Interviewer: What surface does this nanobody cover?

Designer: A patch of helices and loops, rich in acidic and aromatic side chains, on the carrier domain of atrochrysone carboxylic acid synthase from Aspergillus terreus. Every structure and outcome here is computed, not measured.

Interviewer: The target sequence is: VDSNSTAARALALVAKEAGMEVTDLQDDAIFANLGVDSLMSLVIAEKFREELGVVVAGSLFLEYPTVGDLKSWLLEYY

The starting nanobody is: QVQLVESGGALVQPGGSLRLSCAASGFTVRLSVIRWYRQAPGKEREWVAYIGVSGSSTSYEDSVKGRFTISRDDARNTVYLQMNSLKPEDTAVYYCAKPGPLIGGVIYYSWGQGTQVTVSS

Computed backbone of the complex, before any changes:
């Protein structure tokens, strides 16, 4: 429950910053194609730290290019 | 515990083909990003290929595009690298890697021990 809550909250922050709904974040969607550029990645990383207490670099979205990549990793470790 | 074991490396002639395997245990391959890297003697380890959780998400380093194909077999919990049209420049130890936990802002990767590919006439 808590790990799902962290993953769900993380994806909600991504959706909010990218100007879309969480339901628009399909597993095969590529973050770069959703408009998550290097500046937005830094903003989202800061939100992860502030809101979730998860300290990540903006390169997270290069490590996990698709929504499914990031979601599965968050579910595994959070 | 997470383990990755590469196999399939061999000595082949230029133009030949090999299929490398990355057998995984301690996690489900279908649910993780897997990357292949290679390291030639005296050189830094370089990225080769990526396969994402979504089955259609793959990408390749420019020098191997069209010659190498990454794939996976979920039933065998194994990732493959099919290498065609091999060149002497492809000679290297090949490693597969899985991203691990975030510790202190750093994602720690799990690596296999590698498998040697040698392309020589």
């Amino acid at each position: 429950v808590d790990s799902n809550s962290t993953a769900a909250r993380a994806l909600a922050l991504v959706a909010k910053e990218a100007g879309m709904e969480v339901t628009d974040l399909q597993d095969d969607a590529i973050f770069a194609n959703l408009g998550v550029d290097s500046l937005m990645s830094l903003v989202i990383a800061e939100k992860f730290r502030e809101e979730l207490g998860v300290v990540v670099a903006g390169s997270l979205f290069l490590e996990y290019p698709t929504v499914g990549d990031l979601k599965s990793w968050l579910l595994e470790y959070y | 515990q997470v383990q990755l074991v590469e196999s399939g490396g061999a000595l082949v002639q230029p133009g030949g083909s090999l299929r490398l395997s990355c057998a995984a245990s301690g996690f489900t391959v279908r649910l993780s990003v897997i990357r292949w890297y290679r390291q030639a003697p005296g050189k830094e380890r370089e990225w080769v290929a990526y396969i994402g959780v979504s089955g259609s998400s793959t990408s390749y380093e420019d020098s191997v595009k069209g010659r190498f194909t990454i794939s996976r077999d979920d039933a065998r919990n194994t990732v493959y690298l099919q290498m065609n049209s091999l060149k002497p420049e492809d000679t290297a130890v090949y490693y597969c890697a899985k991203p691990g936990p975030l510790i202190g802002g750093v994602i720690y990767y799990s690596w296999g021990q590698g498998t040697q590919v040698t392309v020589s006439s």

How do they meet?

Designer: Numbering runs sequentially along each chain, without an antibody scheme. In the binder's CDR1 loop, R35 pairs with target E63. In CDR2, Y50 and the V53 backbone hydrogen-bond to target D69. CDR3 covers target Y64, W73 and Y77, and its K98 pairs with target E76.

Interviewer: What does the first round, L31T+S54R+L102T, do?

Designer: Binder L31 grazes target S72, S54 rests on target D28, and L102 lies against target V56 and W73. The combination ranks better and becomes the current lead. T31 stays marginal, R54 forms a salt bridge with target D27, and T102 keeps target W73 while hydrogen-bonding to the target's Y78 and V55 backbone. These polar contacts may help, though no substitution can be credited alone.

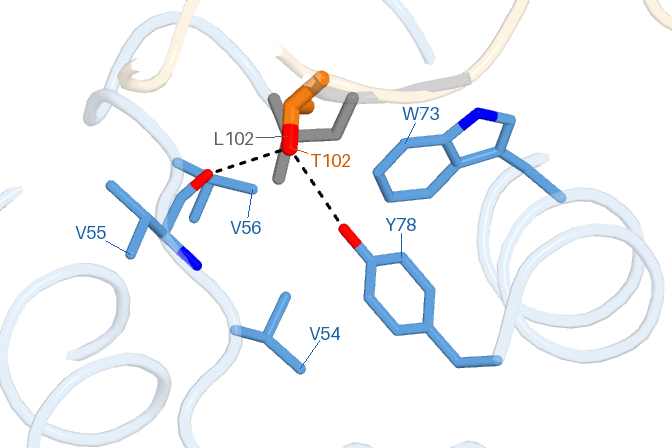
L102T beside target V54, V55, V56, W73 and Y78, with the old side chain gray, the new orange and target residues blue. In every panel, a dashed line is a polar contact in that particular model; only those that persist from model to model count as bonds in the text.

Interviewer: What about G100D+T102Q+G105E, all in CDR3?

Designer: The G100 backbone hydrogen-bonds to target W73, T102 holds the contacts just described, and G105 skims target V55 through A57. This variant ranks far lower. D100 and Q102 make only faint contact, and binder K98 loses target E76 and Y77. New contacts, including E105 against target V55, apparently cannot compensate.

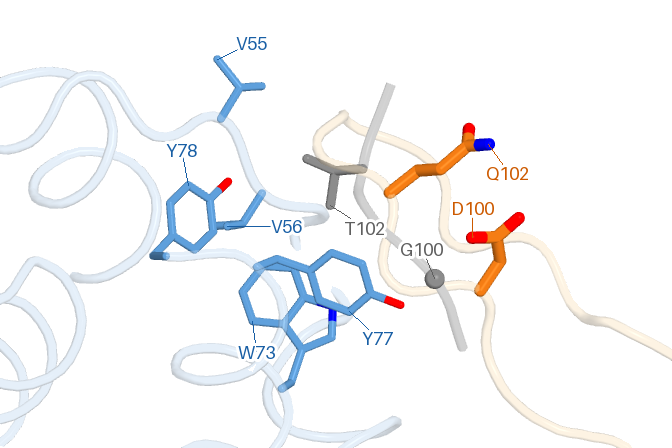
T102Q and G100D with target V55, V56, W73, Y77 and Y78.

Interviewer: And R35M alone?

Designer: R35 holds target E63 through a salt bridge and a hydrogen bond to its backbone. Methionine is predicted to destabilize the complex greatly. It still touches E63 but makes neither polar interaction, suggesting that a long side chain is not enough.

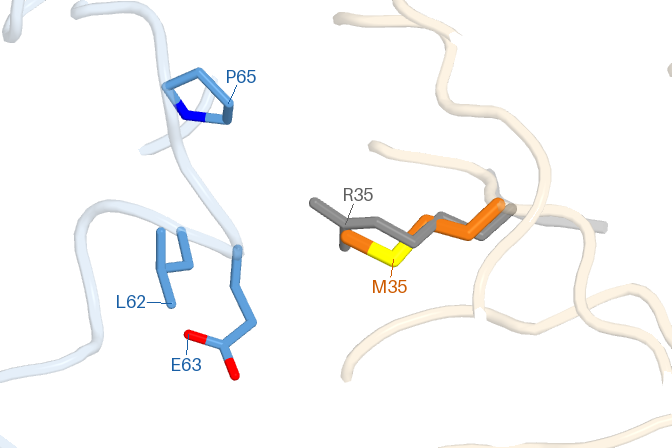
R35M with target L62, E63 and P65.

Interviewer: How does R54G+P101L+G105L fare?

Designer: R54 pairs with target D27, P101 leans on target Y77, and G105 skims the loop around target V56. The variant comes out far behind in the prediction. It has no reliable placement on the target, so contacts cannot identify the cause.

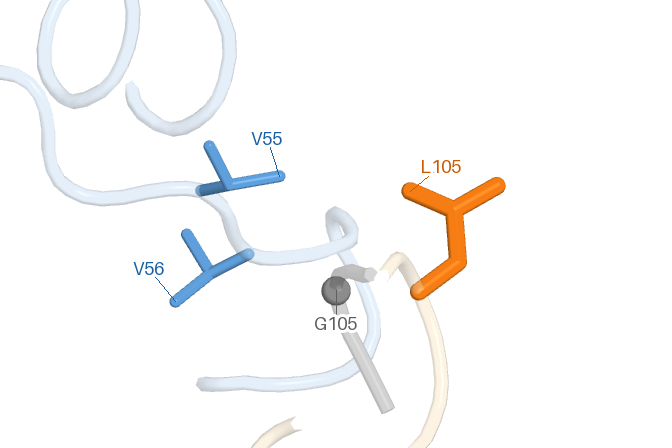
G105L laid onto the earlier design's pose, with target V55 and V56.

Interviewer: What happens with V33K+P99M+T102V?

Designer: V33, in CDR1, sits against target Y64 and D69. P99 also meets Y64, and its backbone bonds to target Y77, while T102 engages target V55, W73 and Y78. The set ranks far worse, with no dependable pose. Crowding around target Y64 is one possible reason.

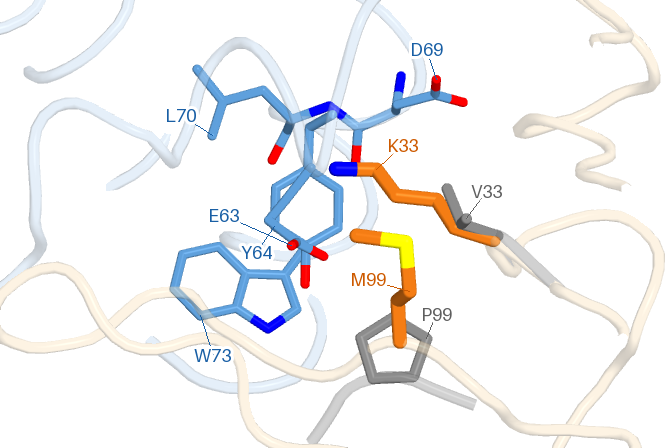
V33K and P99M laid onto the earlier design's pose, with target E63, Y64, D69, L70 and W73.

Interviewer: And Y50M+S56P+G100N?

Designer: Y50 lies on target P65 and bonds to target D69, S56 in CDR2 brushes target D28, and G100 bonds to target W73. Together the substitutions are predicted to be strongly deleterious, and the binder's position becomes uncertain. Methionine lacks tyrosine's hydroxyl, and the other two could reshape their loops, but these effects cannot be separated.

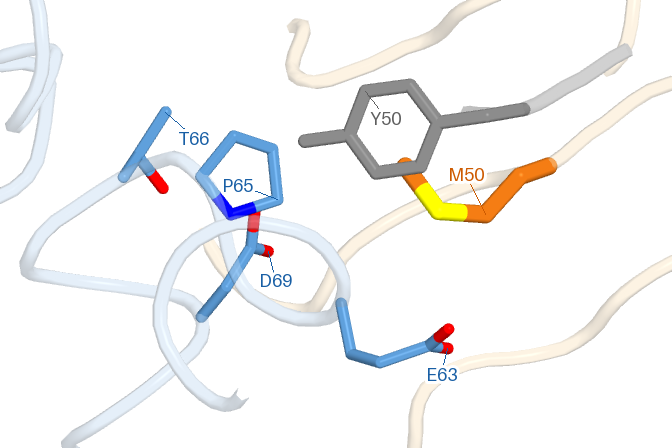
Y50M with target E63, P65, T66 and D69.

Interviewer: What does R54Y do?

Designer: It replaces the CDR2 arginine that forms a salt bridge with target D27. Tyrosine comes out ahead in the prediction and joins the current lead. Y54 rests against D27, while binder T102 loses its bond to the target V55 backbone. A ring may suit this spot better than a flexible charged chain, although the contacts do not clearly explain the gain.

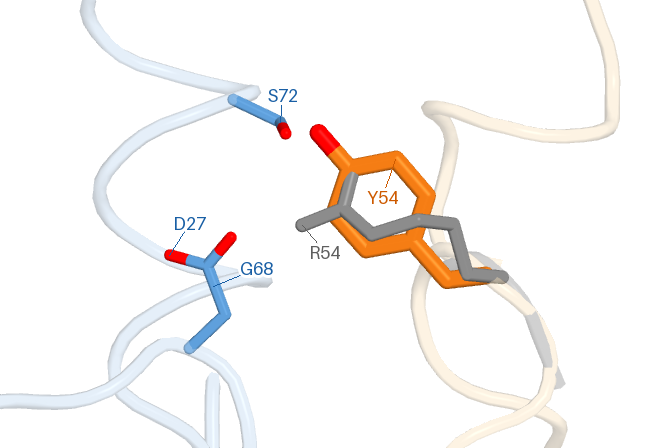
R54Y with target D27, G68 and S72.

Interviewer: How about P99M by itself?

Designer: P99 sits in CDR3 against target Y64. Methionine ranks much lower. It reaches target E63, Y64 and W73, but binder I107 loses its contact with Y64. Proline's compact ring may organize the loop, so touching more residues need not help.

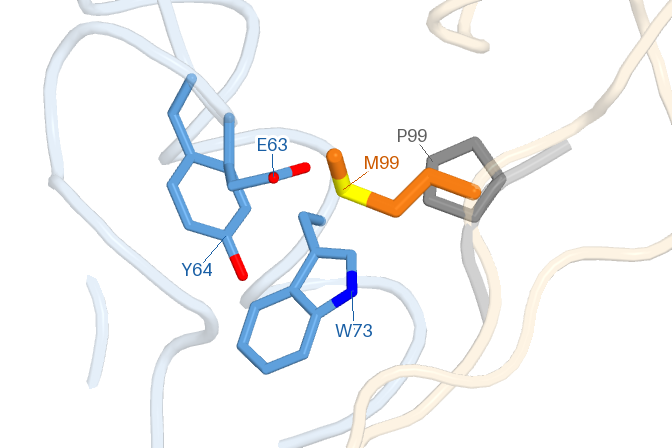
P99M with target E63, Y64 and W73.

Interviewer: And next door, G100I?

Designer: Glycine's contact is its backbone hydrogen bond to target W73. Isoleucine is predicted to destabilize the complex markedly. That bond disappears, I100 only grazes target Y77, binder K98 loses its bond to Y77, and binder T102 lets go of target W73 and Y78. A branched side chain probably distorts the loop.

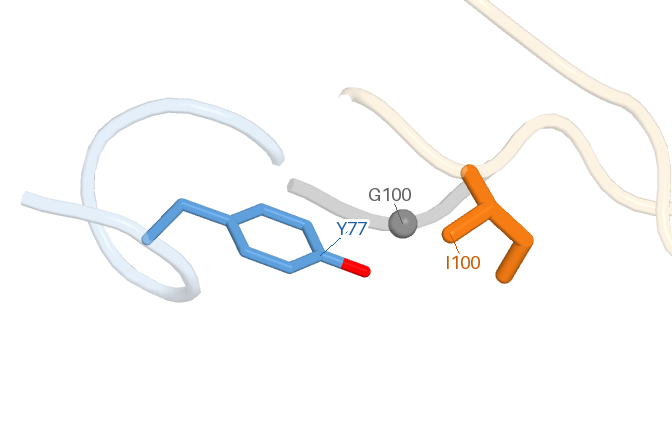
G100I with target Y77.

Interviewer: What comes of T31H+G52Y+V53I?

Designer: T31 and G52 lightly touch target S72 and D69, respectively, and V53 fits against target G68 and D69. This round ranks far worse, leaving no trustworthy arrangement to inspect. Added bulk near D69 could be responsible, but all three residues grow at once.

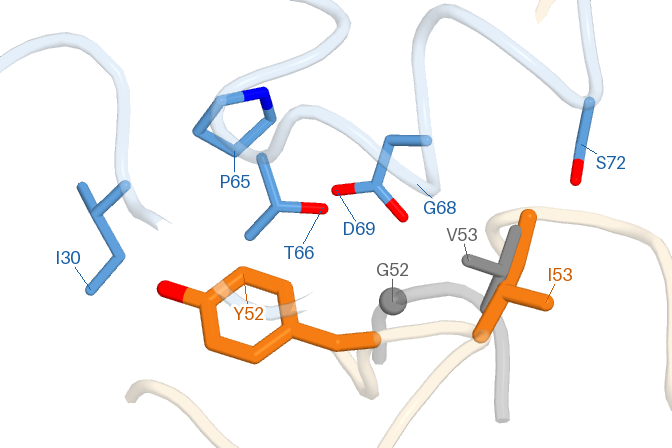
V53I and G52Y with target I30, P65, T66, G68, D69 and S72.

Interviewer: What about V33S?

Designer: Valine nestles against target Y64 and D69. Serine comes out far behind in the prediction, and the binder cannot be placed with confidence. The likely cost is the nonpolar surface that valine offers the target's ring.

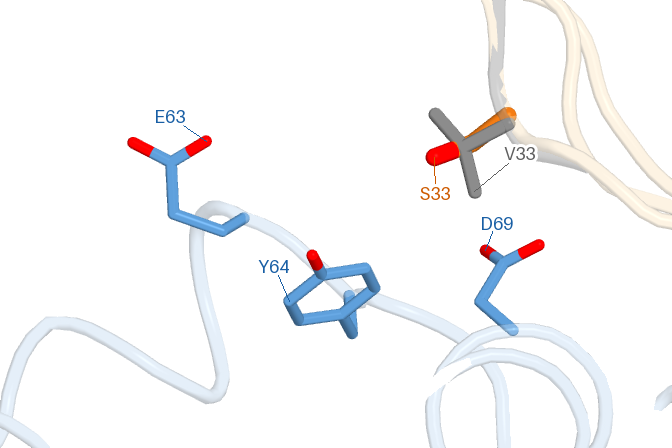
V33S with target E63, Y64 and D69.

Interviewer: How does V53H compare?

Designer: V53 contacts target G68 and D69, with its backbone bonded to D69. Histidine ranks far lower. It preserves all of that and also reaches target D27, so the contacts leave this result unexplained.

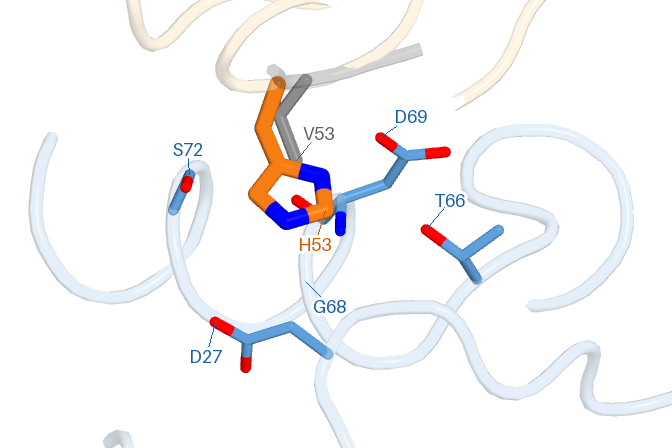
V53H with target D27, T66, G68, D69 and S72.

Interviewer: And G100E?

Designer: The starting point is again glycine's backbone bond to target W73. Glutamate is predicted to be highly deleterious. It hydrogen-bonds to target Y77 instead, while binder T102 loses its bond to target Y78 and binder I107 leaves target Y64. As with isoleucine, adding a side chain seems to unsettle CDR3.

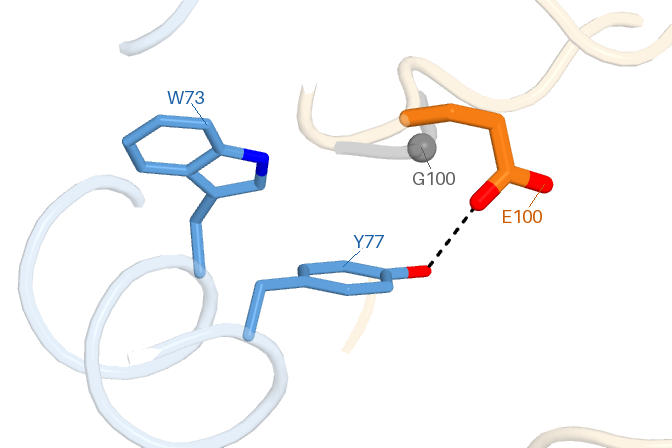
G100E with target W73 and Y77.

Interviewer: What does Y50F change?

Designer: Y50 touches target P65 and D69 and hydrogen-bonds to the latter. Phenylalanine ranks much worse. The ring stays on P65 but loses D69, and binder R35 loses a bond to the target L62 backbone, although binder T102 regains its bond to target V55. Since only a hydroxyl is removed, its bond to the aspartate probably matters greatly.

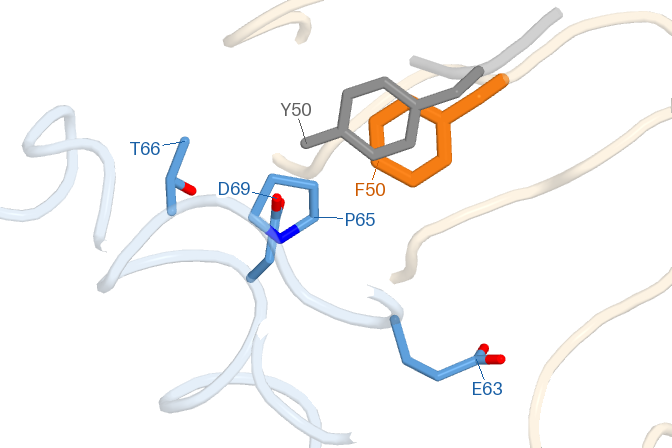
Y50F with target E63, P65, T66 and D69.

Interviewer: How about T102F?

Designer: T102 touches target W73 and bonds to target Y78. Phenylalanine is predicted to be roughly neutral, so the current lead keeps threonine. F102 gives up the hydrogen bond and spreads across target V56, A57, L60 and W73. Broader hydrophobic contact plausibly offsets the loss.

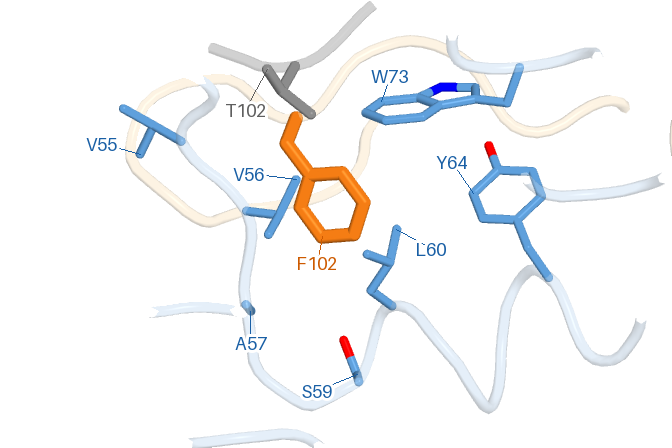
T102F with target V55, V56, A57, S59, L60, Y64 and W73.

Interviewer: And R35G?

Designer: In the current lead, R35 bonds to the backbones of target L62 and E63 and pairs with the charge of E63. Glycine is predicted to destabilize the complex severely, and no convincing pose emerges. As with methionine, losing arginine's polar interactions is the probable cause.

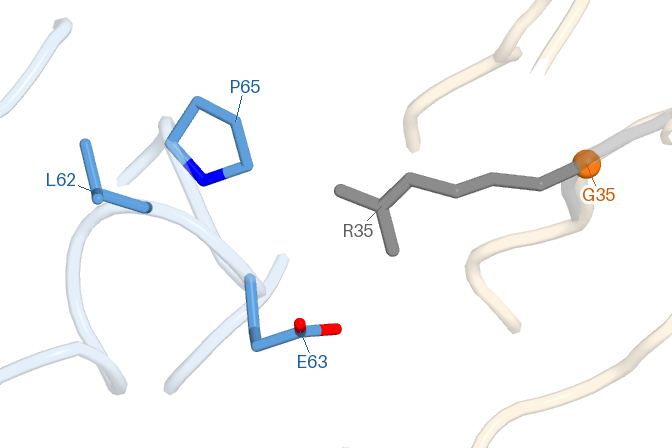
R35G laid onto the earlier design's pose, with target L62, E63 and P65.

Interviewer: What happens with Y50W?

Designer: Tyrosine spans target P65 and D69, bonding to the aspartate. Tryptophan ranks far lower, with an uncertain binding geometry. It can donate a hydrogen bond, but its larger ring presumably cannot put that donor where tyrosine does.

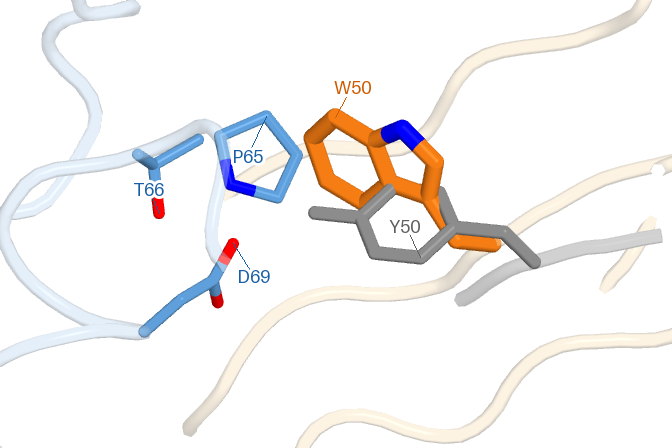
Y50W with target P65, T66 and D69.

Interviewer: How does F27Y+Y50V+P101Y do?

Designer: Binder F27, in CDR1, just reaches target E76, Y50 engages target P65 and D69, and P101 rests on target Y77. The trio comes out far behind in the prediction, without a reliable pose. Losing Y50 could be enough, judging from earlier rounds, but the other two are not tested alone.

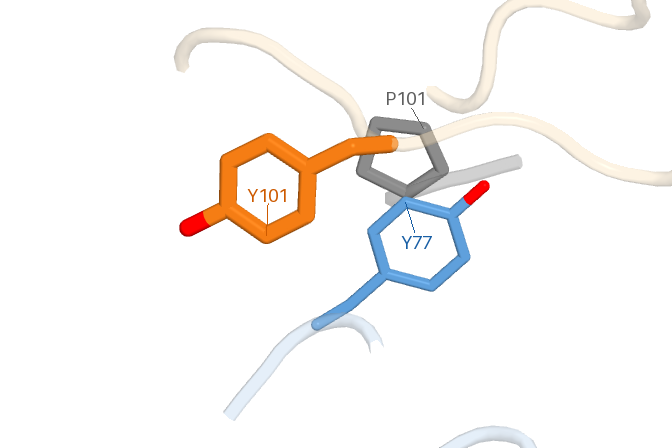
P101Y laid onto the earlier design's pose, with target Y77.

Interviewer: And V53P?

Designer: V53 lies against target G68 and D69 and bonds to D69 through its backbone. Proline ranks far worse, and its placement is unresolved. It has no backbone amide hydrogen to donate, which probably breaks that bond. Histidine keeps the bond and still ranks poorly, so side-chain shape may matter too.

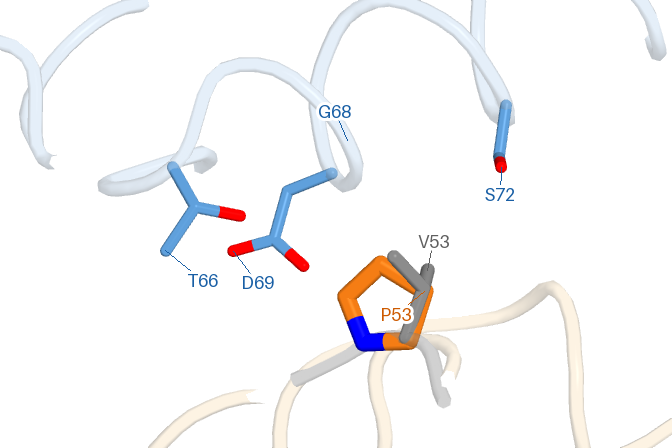
V53P laid onto the earlier design's pose, with target T66, G68, D69 and S72.

Interviewer: Which design is best overall?

Designer: The one carrying L31T+S54Y+L102T. It ranks higher than the start, and its predicted interface is moderately confident. Its sequence is: QVQLVESGGALVQPGGSLRLSCAASGFTVRTSVIRWYRQAPGKEREWVAYIGVYGSSTSYEDSVKGRFTISRDDARNTVYLQMNSLKPEDTAVYYCAKPGPTIGGVIYYSWGQGTQVTVSS

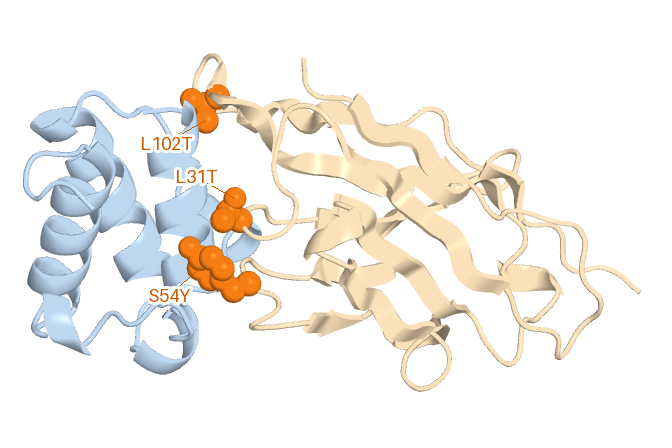
The final complex, with the target pale blue, the binder pale orange and side chains that differ from the start as orange spheres.

Interviewer: What does this target want from a binder?

Designer: The predictions favor well-placed partners for its acidic residues: binder R35 for target E63, and the binder's Y50 hydroxyl and V53 backbone for target D69. They favor compact valines at binder positions 33 and 53, with proline at 99 and glycine at 100 fitting CDR3 against the target's aromatic rings. Binder K98, P101, I107 and Y109 also make contacts, though none is tested alone.

There is more freedom at binder position 54, where tyrosine ranks above arginine even beside an aspartate, and at 102, where polar threonine and hydrophobic phenylalanine rank about equally. The predictions argue against removing the charge at 35, swapping Y50 even for another aromatic, putting serine at 33, histidine or proline at 53, or adding bulk at 99 or 100.